# Shaping a nanobody against a leucine-binding protein domain

The target is a leucine-binding protein domain-containing protein from Alphaproteobacteria. Its site combines helices and loops, and the binder is a 125-residue nanobody.

Target sequence: MHFRNVPASPSGKIAVLSSNDDFGRDNIKGLKDGLGDAAGNIVAEVTYETSAPTIDSELVKLKFSGAGIFVNFASAKFAAQAIKKAAEIGWKPVHILHGNSQSISAVLKPAGLENARDIITAGYSKDPADAAWKDDPGLKRFSDFMARHMPGEDQDNSYVVYGYNAAQALVDVLKHCGDDLTRASVMRQAEALNGVHLDMLLPDIALTTSPSDHYPIERMQLQKFDGQNWVRFGSGVEGTLDKK

Starting nanobody: QVQLVESGGGLVQAGGSLRLSCAASGRTFSTYSMGWFRQAPGKEREFVAAIYSVTEYTYYADSVKGRFTISRDNAKNTVYLQMNSLKPEDTAVYYCAARDSGSGKITDPEGYYYWGQGTQVTVSS

Numbering is sequential along each chain. All structures and outcomes are computed, not measured. Each trial makes replacements in the incumbent, the best design so far.

## Trial 1

Problem: True or false: relative to the starting design, D100R/G102F would favor binding.

Solution: False; it is predicted to disfavor binding strongly. Both CDR3 residues originally graze the target, and the variant cannot be placed reliably. Phenylalanine may be too bulky a substitute for glycine, though neither replacement is tested alone.

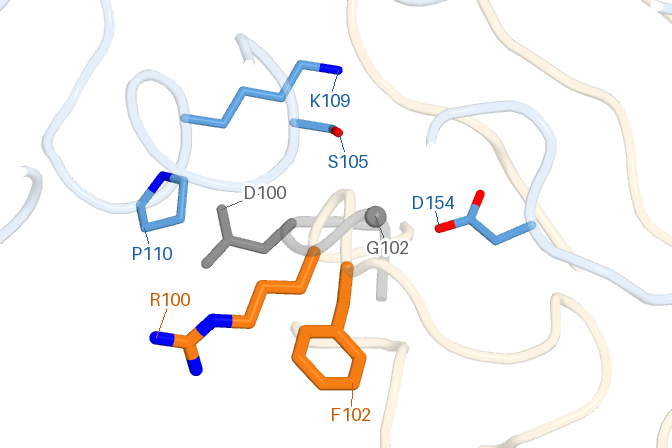
D100R/G102F near target Ser105, Lys109, Pro110 and Asp154, with old side chains gray, new ones orange and target residues blue. Throughout, dashed lines are the polar contacts of just the one model drawn; a bond that most other predictions lack is treated as absent in the text.

## Trial 2

Problem: Does Y52R/D100R/G102N reduce binding?

Solution: Yes, predicted binding falls sharply. In CDR2, Tyr52 hydrogen-bonds to the backbone of target Glu153 and Gln155. Losing that support may help explain why no dependable pose emerges.

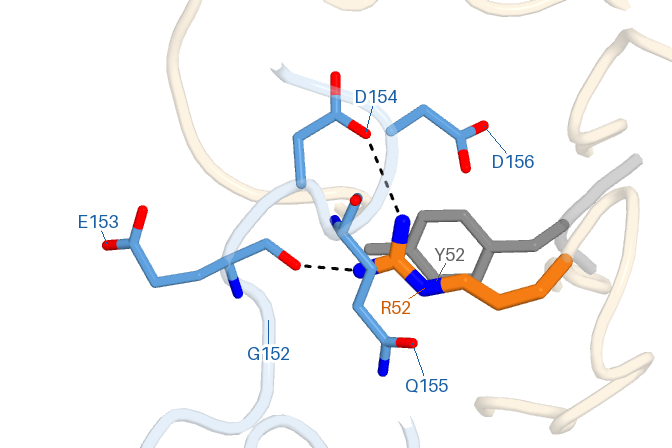
Y52R beside the target loop from Gly152 to Asp156.

## Trial 3

Problem: Would dropping S101R/E110N from the panel mean missing a better binder?

Solution: No; predicted binding declines. Binder Ser101 only brushes the target and binder Glu110 has no steady contact, so the contacts do not explain the variant's uncertain placement.

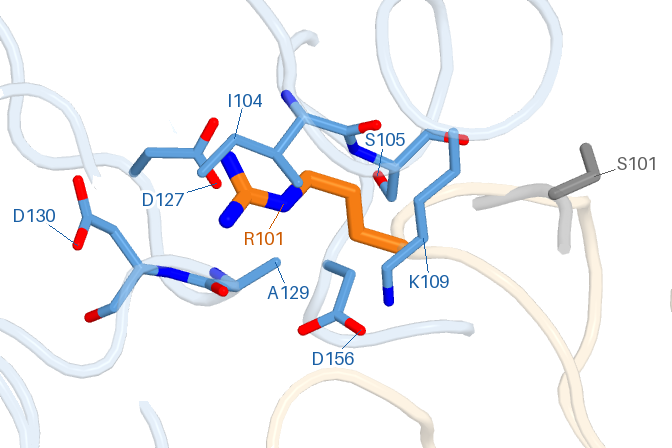
S101R, overlaid on the earlier pose, near target Ser105, Lys109 and Asp156.

## Trial 4

Problem: How does T31V/R99V affect recognition of the target?

Solution: Modelled recognition suffers greatly, and the pose is unresolved. The backbone of binder Thr31 hydrogen-bonds to target Lys109, while binder Arg99 forms a salt bridge with target Asp154. Valine cannot supply that charge, a plausible cost.

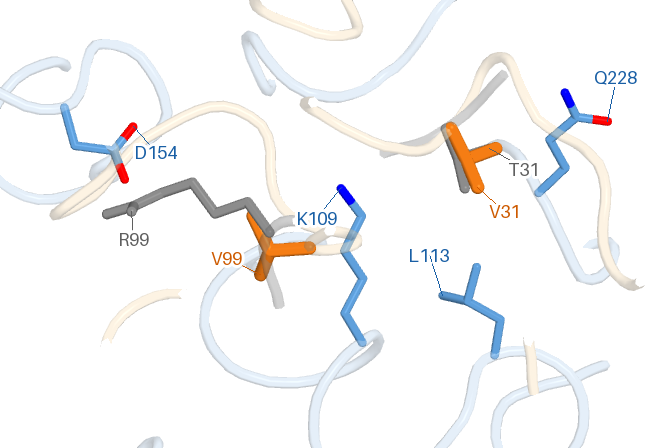
T31V/R99V, overlaid on the earlier pose, near target Lys109, Leu113 and Asp154.

## Trial 5

Problem: True or false: D108N/E110N would favor binding.

Solution: False; it is expected to disfavor binding. Neither CDR3 acid touches the target consistently, yet neutralizing both leaves the pose in doubt. The contacts offer no reason.

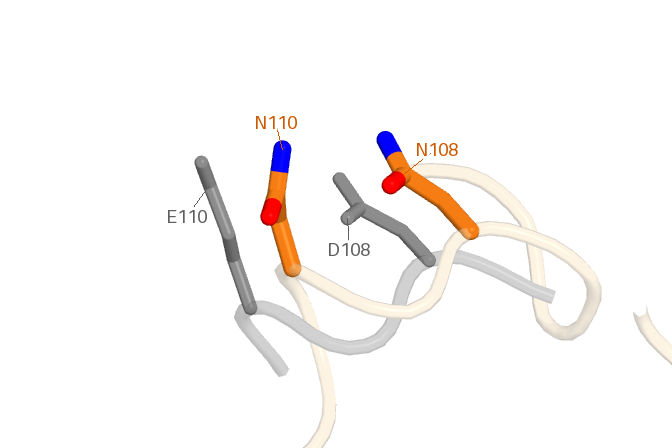
D108N/E110N, with no target residue close enough to draw.

## Trial 6

Problem: Does S33N/D100R reduce binding?

Solution: No, predicted binding rises greatly, and this becomes the incumbent. Both old residues only skim the target. Now Asn33 in CDR1 hydrogen-bonds to target Asp156, and Arg100 in CDR3 rests against target Pro110. Binder Tyr52 also gains a hydrogen bond to target Asp154, while binder Tyr57 trades target Asp144 for the Gly152 backbone. Asparagine's longer reach may help, as may removing an acid, but the credit cannot be divided.

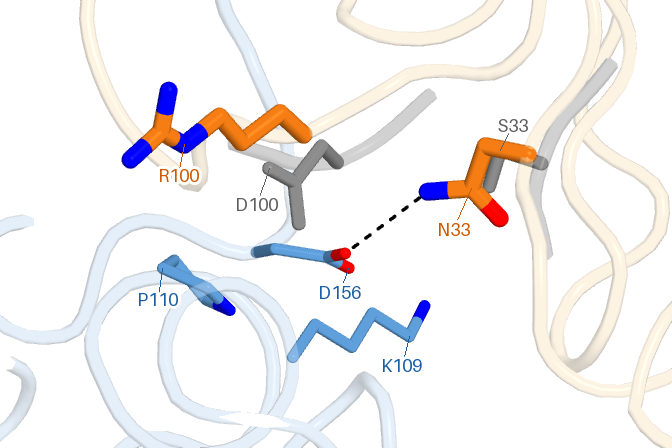
S33N/D100R with target Lys109, Pro110 and Asp156.

## Trial 7

Problem: Would skipping Y52Q/G102R/G104D mean missing a better binder?

Solution: No; predicted binding drops steeply, with no trustworthy pose. In the incumbent, Gly102 and Gly104 make backbone hydrogen bonds with target Asn157 and Asp154, and binder Tyr52 holds the same loop. Replacing glycines may restrict the backbone shapes this pairing needs.

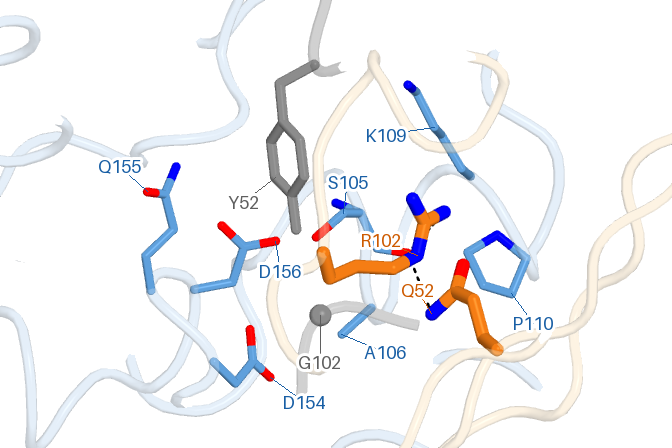
Y52Q/G102R near target Ser105, Lys109 and Asp154 to Asp156.

## Trial 8

Problem: What does Y32F/Y52N do to recognition?

Solution: Predicted recognition suffers badly. Binder Tyr32 lies against target Lys109, and binder Tyr52 against target Gln155 and Asp156. The variant has no convincing placement, perhaps because asparagine cannot fill in for the ring at position 52.

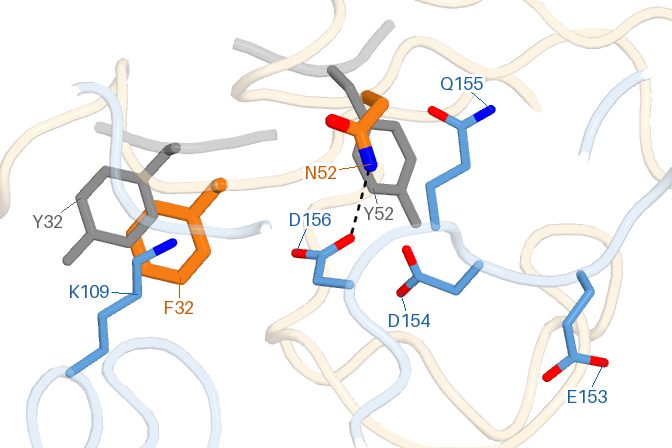
Y32F/Y52N with target Lys109 and Glu153 to Asp156.

## Trial 9

Problem: True or false: relative to the incumbent, Y32F/R100S would favor binding.

Solution: True; predicted binding improves, and both replacements carry forward. Binder Phe32 still leans on target Lys109, suggesting that the hydroxyl is dispensable. Binder Ser100 gives up arginine's packing against target Pro110, which binder Tyr113 now contacts.

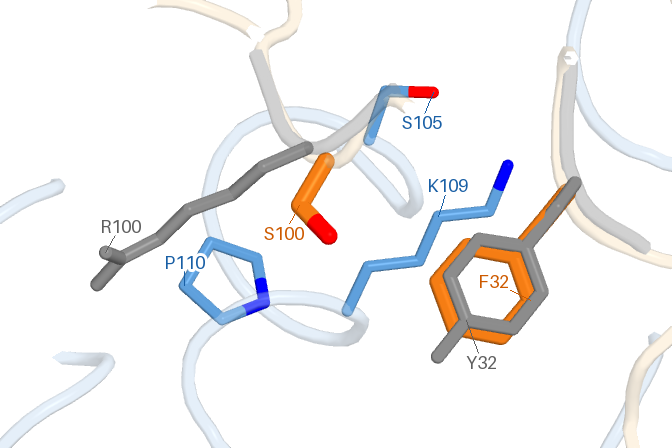
Y32F/R100S near target Ser105, Lys109 and Pro110.

## Trial 10

Problem: Does F32Y/R99H reduce binding?

Solution: Yes, predicted binding falls greatly, and the pose becomes uncertain. Earlier incumbents tolerate Tyr32, so suspicion falls on binder His99, which is probably too short and too weakly charged to keep the salt bridge to target Asp154.

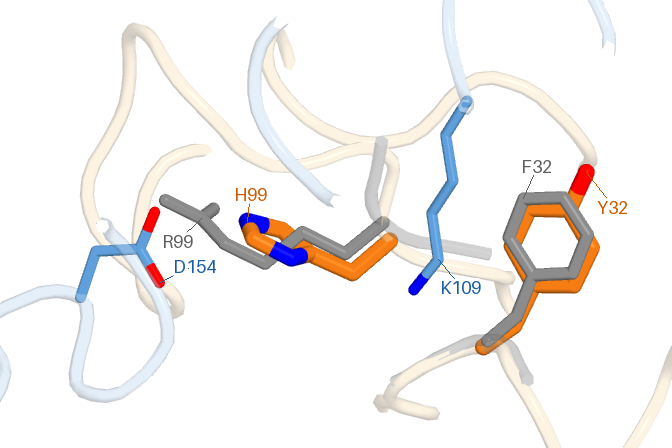
F32Y/R99H with target Lys109 and Asp154.

## Trial 11

Problem: Would dropping Y52H/I106L/Y113M mean missing a better binder?

Solution: Yes; it is predicted to bind better and becomes the incumbent. Binder His52 hydrogen-bonds to target Asp156, whereas tyrosine bonds to Asp154. Binder Leu106 keeps the backbone bond to target Gly152 and shifts some packing from target Glu153 to Asp154. Binder Met113 maintains contact with target Pro110, and binder Ser100 now meets target Lys109. The fit to the acidic loop may be better, but no single replacement can claim the gain.

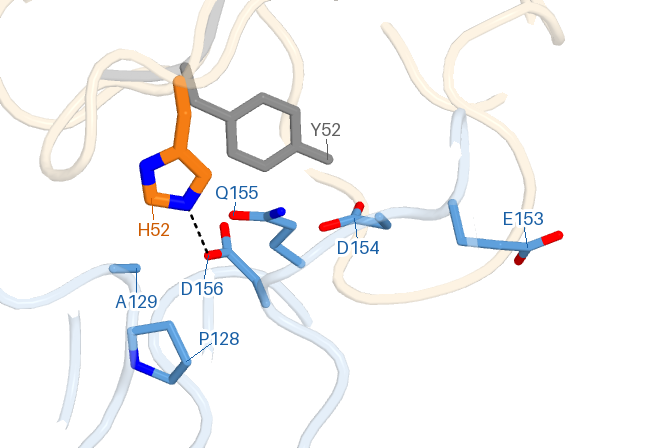
Y52H among target Pro128, Ala129 and Glu153 to Asp156.

## Trial 12

Problem: How does H52L/S100D/G102F affect recognition?

Solution: Computed recognition suffers severely, leaving no reliable pose. Leucine cannot reproduce histidine's hydrogen bond to target Asp156, aspartate adds negative charge to a CDR3 facing an acidic loop, and phenylalanine may disturb the backbone bond to target Asn157. Any could contribute.

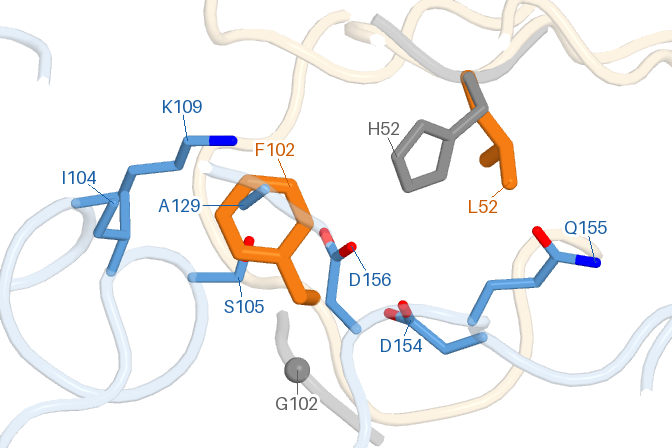
H52L/G102F, overlaid on the earlier pose, near target Ser105, Lys109 and Asp156.

## Trial 13

Problem: True or false: T31R/R99K/L106W would favor binding.

Solution: False; predicted binding is far weaker. Binder Lys99 keeps the salt bridge and binder Trp106 the backbone bond, but both lose packing against target Asp154. The pose shifts, and CDR1 loses contacts with target Lys109, Leu113 and Gln228. Added bulk at binder position 31 or 106 may displace the nanobody.

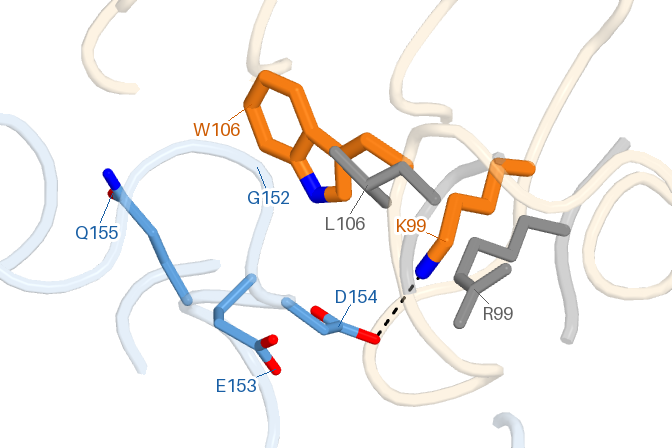
R99K/L106W beside target Gly152 to Gln155.

## Trial 14

Problem: Does H52Y/S100R reduce binding?

Solution: Yes, predicted binding drops sharply. Binder Tyr52 hydrogen-bonds to target Asp154 and Gln155 instead of Asp156, and binder Arg100 loses serine's contact with target Lys109. Both residues appear in the trial 6 incumbent, so their value may depend on context; the contacts do not fully explain so large a loss.

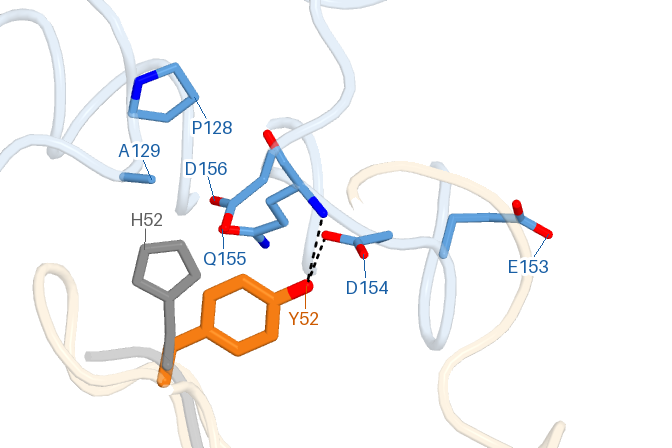
H52Y among target Pro128, Ala129 and Glu153 to Asp156.

## Trial 15

Problem: Would leaving out Y57F/Y59V mean missing a better binder?

Solution: No; expected binding declines. Lacking the hydroxyl, binder Phe57 loses the hydrogen bond to the target Gly152 backbone, though it still touches target Ala147. Binder Val59 scarcely reaches target Pro151, where tyrosine covers both Pro151 and Gly152. Either loss could matter.

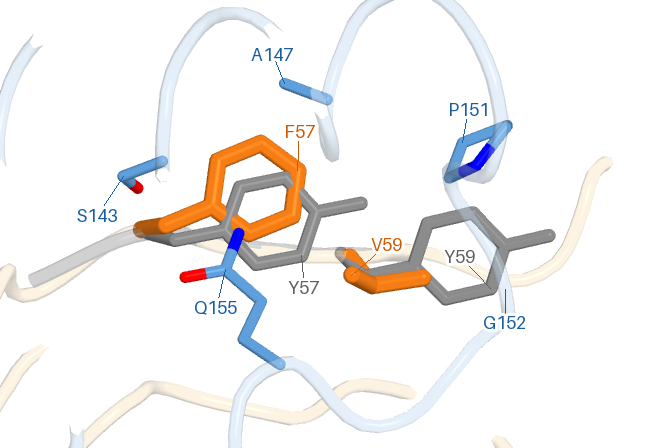
Y57F/Y59V with target Ala147, Pro151, Gly152 and Gln155.

## Trial 16

Problem: What effect does R99K/S100D have on recognition?

Solution: Predicted recognition suffers heavily, and no pose is credible. Lysine keeps the charge but may fit target Asp154 less well than arginine. Aspartate, replacing a serine that touches target Lys109, may be repelled by the acidic loop.

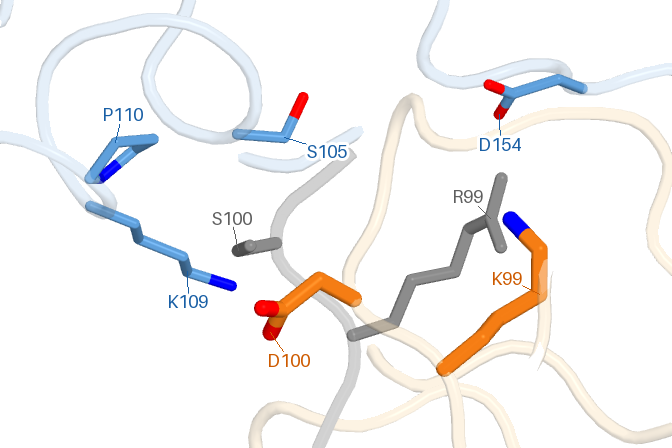
R99K/S100D near target Ser105, Lys109, Pro110 and Asp154.

## The design and the site

The overall best design comes from trial 11. It carries Y32F/S33N/Y52H/D100S/I106L/Y113M, has a confidently modelled interface, and is predicted to bind far better than the start.

Final nanobody: QVQLVESGGGLVQAGGSLRLSCAASGRTFSTFNMGWFRQAPGKEREFVAAIHSVTEYTYYADSVKGRFTISRDNAKNTVYLQMNSLKPEDTAVYYCAARSSGSGKLTDPEGYMYWGQGTQVTVSS

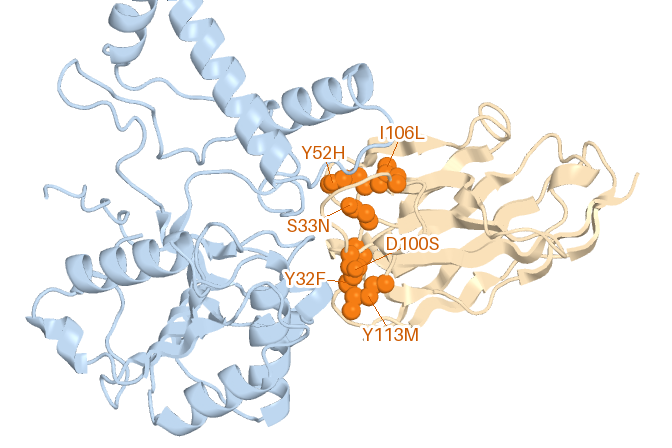
The final complex, with the target pale blue, the binder pale orange and side chains that differ from the start as orange spheres.

The predictions favor a binder that grips the target's acidic loop, Gly152 to Asn157. On the binder, that means arginine at 99 for the salt bridge, hydrogen-bond donors Asn33 and His52, tyrosines at 57 and 59, and backbone pairing through Gly102, Gly104 and Leu106. Against target Lys109 and Pro110, they favor the binder's aromatic Phe32, small neutral Ser100 and hydrophobic Met113.

Because replacements come in groups, each preference is an inference. With that caution, the predictions favor leaving Arg99, the two glycines and the Asp108/Glu110 pair intact in the binder, and avoiding a ringless side chain at 52, an acid at 100, or much more bulk at 31 and 106.